Designing a nanobody against a bacterial immunity protein

The target is immunity protein 8 of a polymorphic toxin system from Burkholderiaceae, possibly a single domain of the full protein.

Target sequence: MKAIVKSMWVDSPTIELDSYVPDNAENFSLWIEVRVGPDDSVGVDDYRVLVCTPEWLRQNVWEPQWGRHMLIVRGYDRAAIETCVRDYIAGCTGDEWGVVAKKIARNLSWEFEDYQN

The site spans several strands, their neighbouring loops, part of a helix and the C-terminal tail, mixing acidic side chains with exposed aromatic ones. The binder is a nanobody (VHH).

Starting design: QVQLVESGGGLVQAGGSLRLSCAASGRTDSIHAMGWFRQAPGKEREFVAVVNWFFGITDYAHSVKGRFTISRDNAKNTVYLQMNSLKPEDTAVYYCAVKDRDSPSRRDLYWGQGTQVTVSS

Computed backbone of the complex, before any changes:
Amino acid sequence: MKAIVKSMWVDSPTIELDSYVPDNAENFSLWIEVRVGPDDSVGVDDYRVLVCTPEWLRQNVWEPQWGRHMLIVRGYDRAAIETCVRDYIAGCTGDEWGVVAKKIARNLSWEFEDYQN
Amino acid sequence: QVQLVESGGGLVQAGGSLRLSCAASGRTDSIHAMGWFRQAPGKEREFVAVVNWFFGITDYAHSVKGRFTISRDNAKNTVYLQMNSLKPEDTAVYYCAVKDRDSPSRRDLYWGQGTQVTVSS
Repeated sequence: MKAIVKSMWVDSPTIELDSYVPDNAENFSLWIEVRVGPDDSVGVDDYRVLVCTPEWLRQNVWEPQWGRHMLIVRGYDRAAIETCVRDYIAGCTGDEWGVVAKKIARNLSWEFEDYQN
Repeated sequence: QVQLVESGGGLVQAGGSLRLSCAASGRTDSIHAMGWFRQAPGKEREFVAVVNWFFGITDYAHSVKGRFTISRDNAKNTVYLQMNSLKPEDTAVYYCAVKDRDSPSRRDLYWGQGTQVTVSS
């Protein structure tokens, strides 16, 4: 079973991923929603990833924290970010979706993870 | 538009069991996930259990894991919550929720009216 990215977006009434440009390409953070499913079916599972830069981390993270579900980039490059996410998802394989979903969740936040808090 | 109708709540003694049901009707062809939340008086609504509609993958709040089981019947558009080994702390209004794959905000939930569960000591 192979996973593919079916769509990517920002969950915001004012921000569209396709037109997003940060004020400073080397100092930003952006939560990107990632809809994933098998390449041969209509089923989907949603994830999210925090794309951020070292300068954003320096300015916004003052206490120790685990770097979970982050994609750290030197600067904003939408095509490079999308390629990295798609390549990661394509490498997440397994005999059933539960196995694939666990592999994805090593680096992306599964949509229902946030319900625990 | 999807409509949710919960049933199965009631009064039960500690250590007992209840099974909740929630039937979805109306626009059901885009159900992405269904689940249960609960709210005790004076507290915030908290997560209980969720099931991904297509894959059947489940997750549970830590406080109910091992005692509660969520299940689904896709043909009936119905989700169930089997609640075993009930404790007075489980007393709450239980809300069914649905996540619609096609909603404008993919994080939005639609809610049922709720069903009261009361666990006496």

Everything said here about structures and binding comes from computational prediction, not measurement. Numbering runs sequentially along each chain rather than by an antibody scheme. Target residues are always labelled as such; all others belong to the binder.

At the outset, CDR1 touches target V44, E111 and F112, while CDR2 stretches from target G43 to W97 and W110. CDR3 reaches target D11, R35 and E111, and the framework meets target Y115 and Q116. Each mutant is built on the current lead, the best design so far, and compared with it.

1. R106Q, in CDR3, is predicted to be damaging. The arginine only grazes target D11, whereas glutamine rests against target W9. That new contact brings no net benefit, perhaps because a positive charge is removed beside an acidic surface. The starting design remains the current lead.

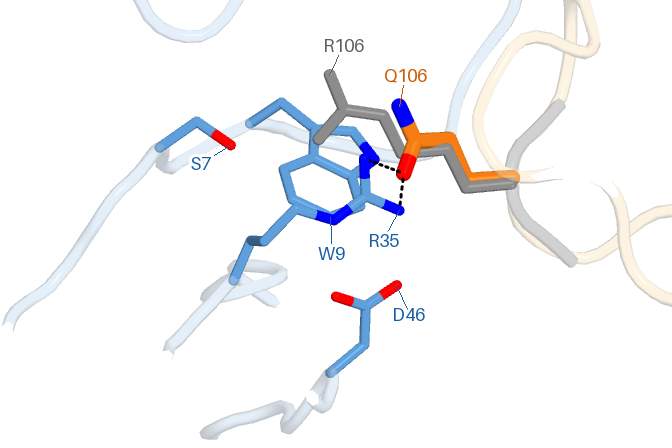
R106Q near target W9, R35 and D46, with the old side chain gray, the new one orange and target residues blue. The close-ups each come from a single predicted structure, whose polar contacts are dashed; the text follows the consensus of the predictions, so the two can differ.

2. F55I, in CDR2, has a strongly negative predicted effect. Phenylalanine lies against target P38, G43, V44 and W97; with isoleucine, no reliable binding arrangement emerges. A shorter, branched side chain probably cannot cover this patch as a flat ring does.

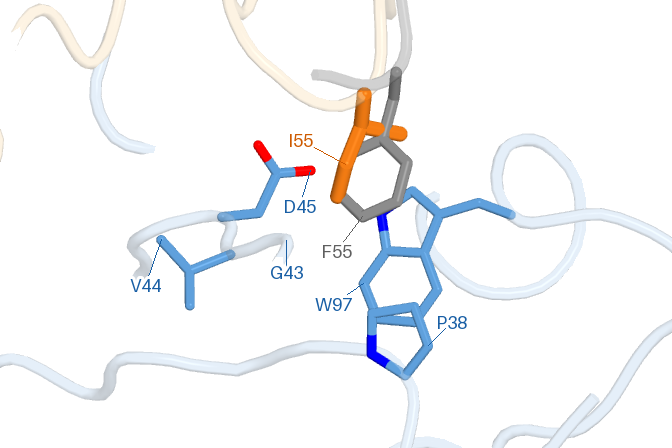
F55I with target P38, G43, V44, D45 and W97.

3. P104R, in CDR3, is predicted to be advantageous. Proline makes no lasting contact. Arginine packs against target W9, hydrogen-bonds to it through the backbone and forms a salt bridge with target E16, although R107 loses its bridge to target D11. Replacing proline frees a backbone NH and supplies a long side chain, and either may help. This mutant becomes the current lead.

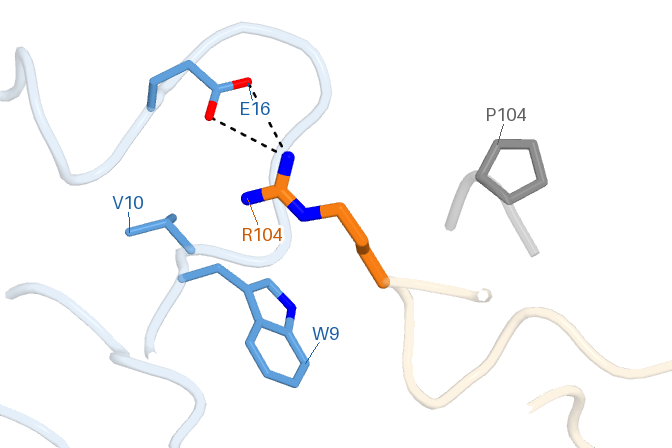
P104R with target W9, V10 and E16, the old binder overlaid on the new pose.

4. N52S, in CDR2, is predicted to be tolerated, with little change either way. Asparagine hydrogen-bonds to target D45 and the backbone of target V44, while serine merely brushes target D45 and W110. Those bonds therefore seem dispensable here. The current lead keeps N52.

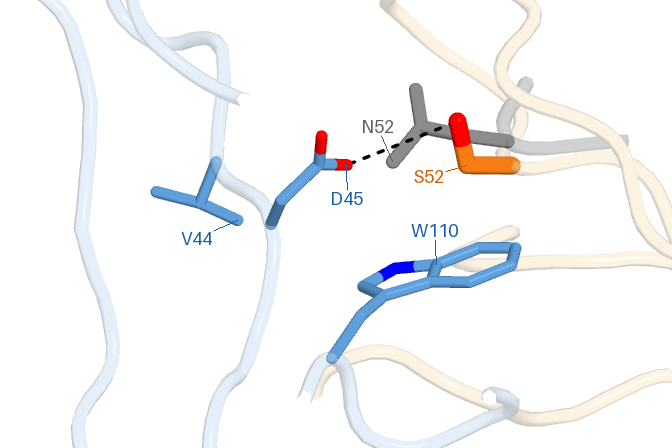
N52S with target V44, D45 and W110.

5. For I57L+R101L+S105R, the predicted effect is positive. In CDR2, L57 keeps contact with target W97 but leaves target W110. In CDR3, L101 retains the backbone hydrogen bond to target R35 and gives up packing on target V44. R105 turns a glancing contact with target D11 into packing and a salt bridge. Elsewhere, framework H62 engages target Q116 and R106 pairs with target E33, while K99 loses a bridge to target D46. The new charge pairs are a plausible explanation, but no single swap can be credited. All three enter the current lead.

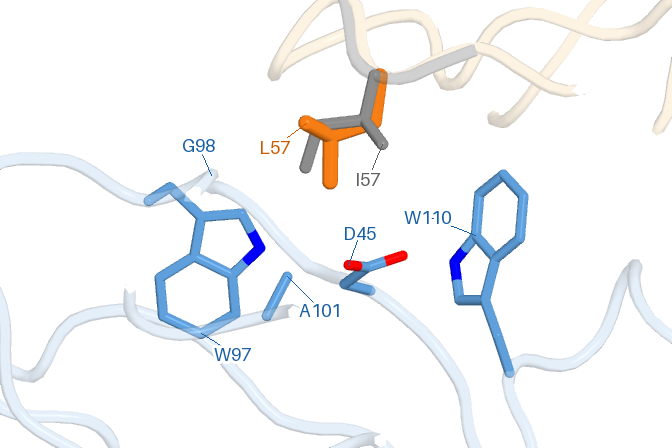
I57L with target D45, W97, G98, A101 and W110.

6. R105Y is predicted to be damaging. Tyrosine spreads across target D11, S12 and P13 but cannot make arginine's salt bridge to target D11, and H62 lets go of target Q116. At this acidic loop, charge appears to be worth more than broader packing.

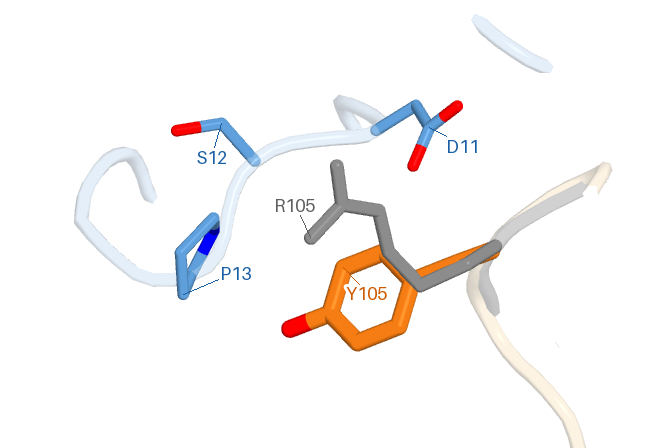
R105Y with target D11, S12 and P13.

7. H32N, in CDR1, has a large negative predicted effect. Histidine packs against target V44 and hydrogen-bonds to target E111, whereas the smaller asparagine scarcely reaches either. H62 also loses target Q116, and new contacts from N52 and K99 do not compensate. The ring probably matters because it offers a packing face and polar nitrogens together.

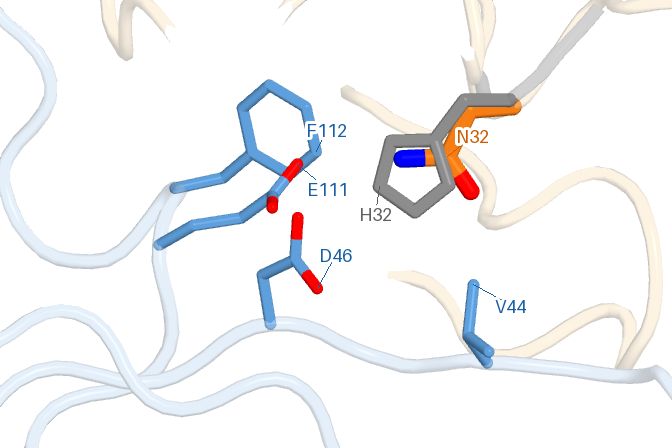
H32N with target V44, D46, E111 and F112.

8. The CDR2 swap T58I is predicted to be tolerated, performing about like the current lead. Threonine just skims target W110, and isoleucine makes no consistent contact, so added hydrophobicity seems to find nothing to act on. T58 stays.

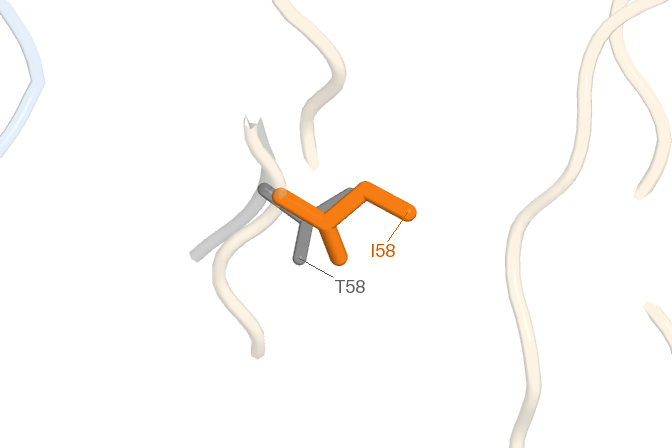
T58I, with no target residue near enough to be drawn.

9. With R104K, the predicted effect is neutral. Both residues pack against target W9 and hydrogen-bond to it through the backbone, and neither shows the earlier bridge to target E16. A long, basic side chain apparently serves whichever group it ends in. The current lead retains arginine.

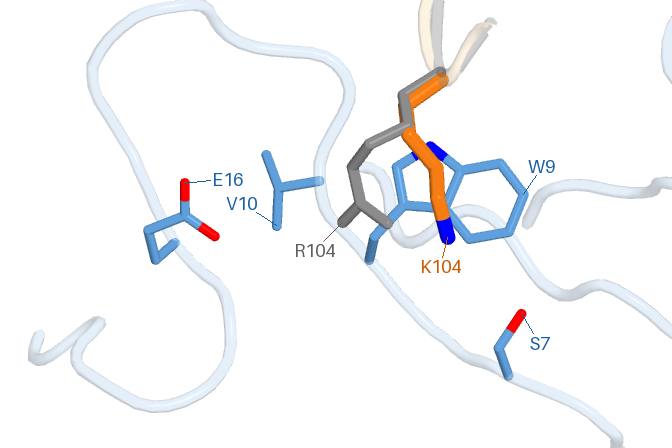
R104K with target S7, W9, V10 and E16.

10. F54W+D59Q+L101Y is predicted to be damaging. In CDR2, W54 extends its contact from target G43 to V42 and V44, and Q59 adds target F112 and a hydrogen bond to target Q116. Y101 adds packing on target R35 and V44. However, Y60 and H62 lose their backbone bonds to target Q116, and V50 leaves target W110. The bulkier residues may shift the binder's seating, though their separate effects are unknown.

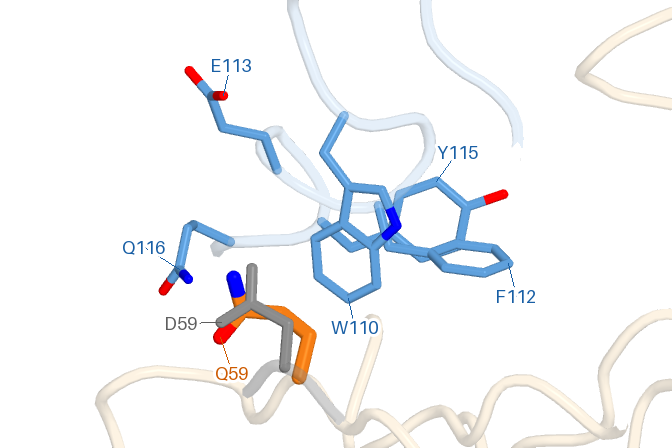
D59Q with target W110, F112, E113, Y115 and Q116.

11. The predicted effect of S103P, in CDR3, is strongly negative. Neither residue does more than graze the target, near its R35. Yet neighbouring R104 loses both packing and its backbone bond to target W9, while R106 and R107 take up new contacts. Proline's restricted backbone probably reshapes the loop.

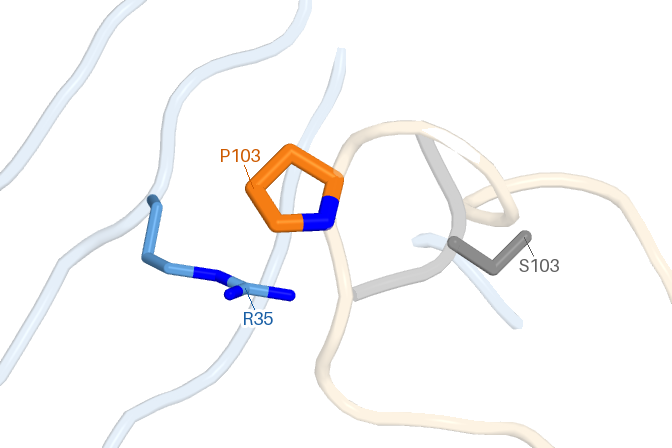
S103P beside target R35, the old binder overlaid on the new pose.

12. R107E, in CDR3, is predicted to be damaging. Arginine hydrogen-bonds to the backbone of target D114 and lies against target Y115; glutamate holds neither contact. R106 also loses its bridge to target E33. A carboxylate cannot donate that hydrogen bond and is likely unwelcome near the acidic tail.

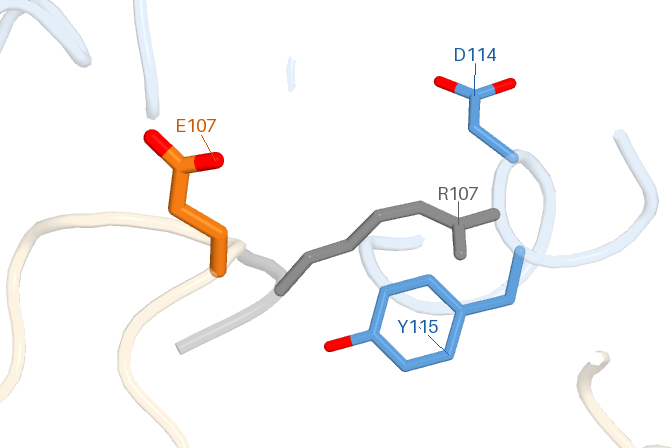
R107E with target D114 and Y115.

13. F55Y+R104T+L109I is predicted to be severely damaging. No dependable complex is obtained, so the new contacts cannot be described. The swaps alter the ring covering target P38, G43, V44, D45 and W97, the arginine on target W9, and a CDR3 leucine that hardly reaches target Y115. Mutant 2 makes position 55 a suspect, but the blame cannot be assigned.

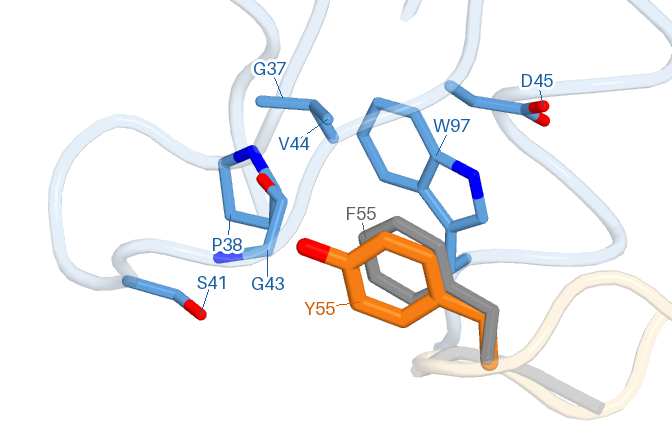
F55Y with target P38, G43, V44, D45 and W97 among the residues shown.

14. For V50F, in CDR2, the predicted effect is negative. Valine sits against target W110 and F112. Phenylalanine keeps target F112 but trades target W110 for Y115, and H62 releases target Q116. The larger ring may crowd a space already lined with aromatics.

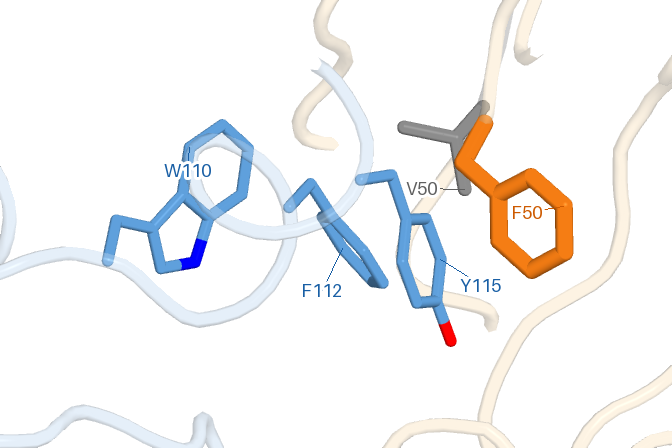
V50F with target W110, F112 and Y115.

15. F54S is predicted to be advantageous. Serine preserves the contact with target G43 and adds a hydrogen bond to the backbone of target V44, while K99 gains packing on target E111. Exposed backbone seems to suit a small polar partner better than a ring. This mutant becomes the current lead.

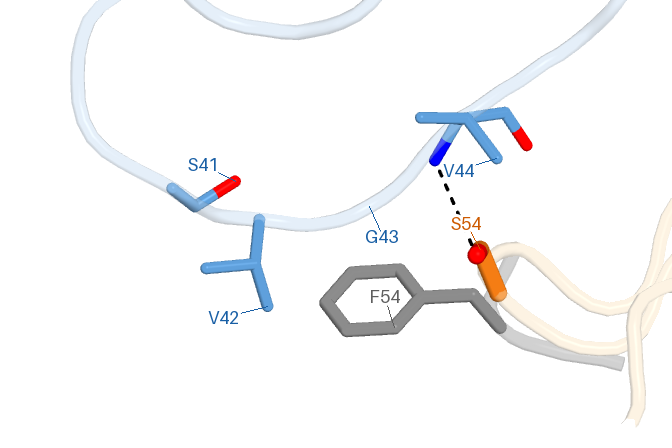
F54S with target S41, V42, G43 and V44.

16. S54F+R104K+R105D has a strongly negative predicted effect. F54 forfeits the bond to the backbone of target V44, undoing the previous gain. K104 keeps its hold on target W9, as it did when tried alone. D105 replaces the salt bridge to target D11 with two neighbouring negative charges. That repulsion probably compounds the loss of serine.

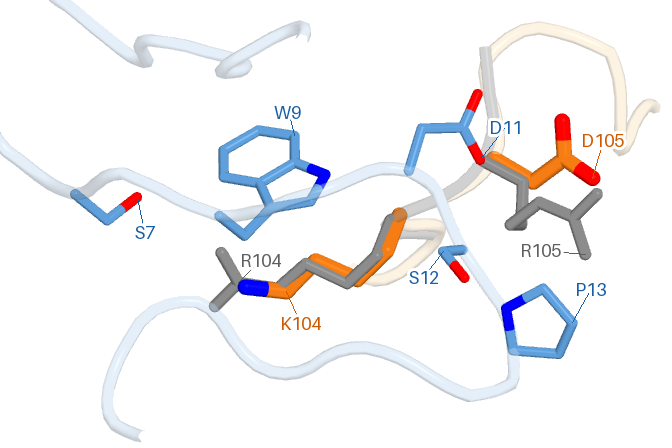
R104K and R105D with target S7, W9, D11, S12 and P13.

17. H32Q+A33F+D59S is predicted to be highly damaging. In CDR1, Q32 keeps contact with target V44 and D46 but loses histidine's bond to target E111. F33 still meets target F112, and S59 still meets target W110. Elsewhere, S54 detaches from target G43 and V44, and K99 comes close to the similarly charged target R35. Losing histidine fits mutant 7, but the added bulk at position 33 or the change at 59 could also contribute.

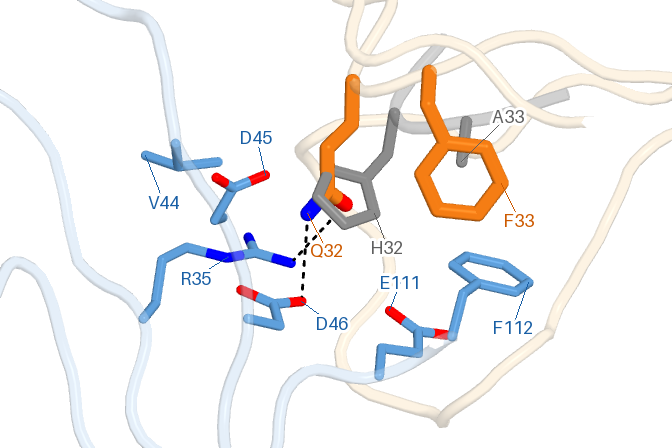
H32Q and A33F with target R35, V44, D45, D46, E111 and F112.

18. With N52D, the predicted effect is negative. The hydrogen bond to the backbone of target V44 disappears, and a negative charge arrives beside target D45. More distant bonds to target E33, Q116 and N117 are also lost, although D59 gains contact with target Q116. Since serine dropped the same local bond harmlessly in an earlier design, repulsion is the likelier cause.

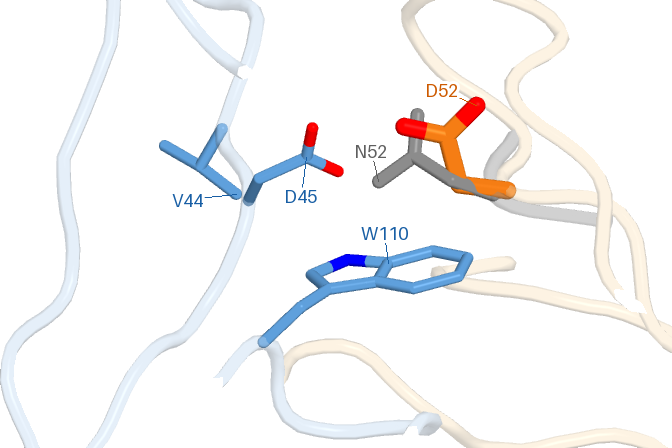
N52D with target V44, D45 and W110.

The best design overall is mutant 15, which carries F54S+I57L+R101L+P104R+S105R. It is predicted to bind far better than the starting design, and its interface is modelled with confidence.

Final design: QVQLVESGGGLVQAGGSLRLSCAASGRTDSIHAMGWFRQAPGKEREFVAVVNWSFGLTDYAHSVKGRFTISRDNAKNTVYLQMNSLKPEDTAVYYCAVKDLDSRRRRDLYWGQGTQVTVSS

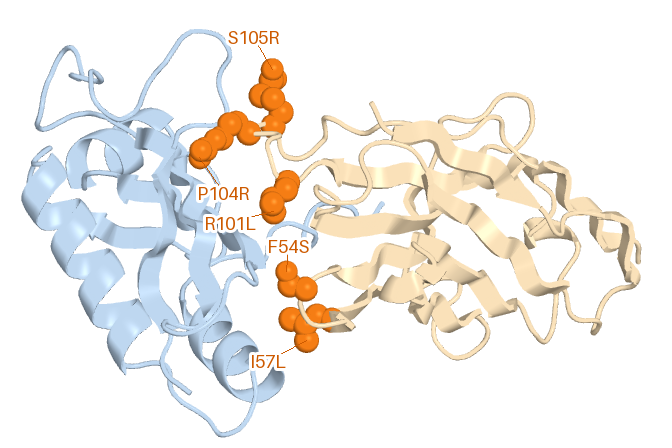
The final complex, with the target pale blue, the binder pale orange and side chains that differ from the start shown as orange spheres.

The predictions favor a basic CDR3 against this acidic site: arginine or lysine at 104 on target W9, R105 at target D11, R106 between target E33 and D114, and R107 along the tail. K99 adds a salt bridge to target E111. They also favor H32 linking target V44, D46 and E111, phenylalanine at 55 on the patch around target P38 and W97, and compact V50 against target W110 and F112. Position 54 does best with a small hydrogen-bonding side chain, while 52 accepts either of the neutral polar residues tried. Framework F37, E46, F47, Y60 and H62 complete the modelled interface along target Y115 to N117.

The predictions disfavor acidic residues at 52, 107 and probably 105, proline at 103 or 104, aromatic bulk at 50 or 54, and giving up the rings at 32 and 55. Broader contact alone is no guide: matching charge, fitting the available space and preserving the loop's shape appear to matter more.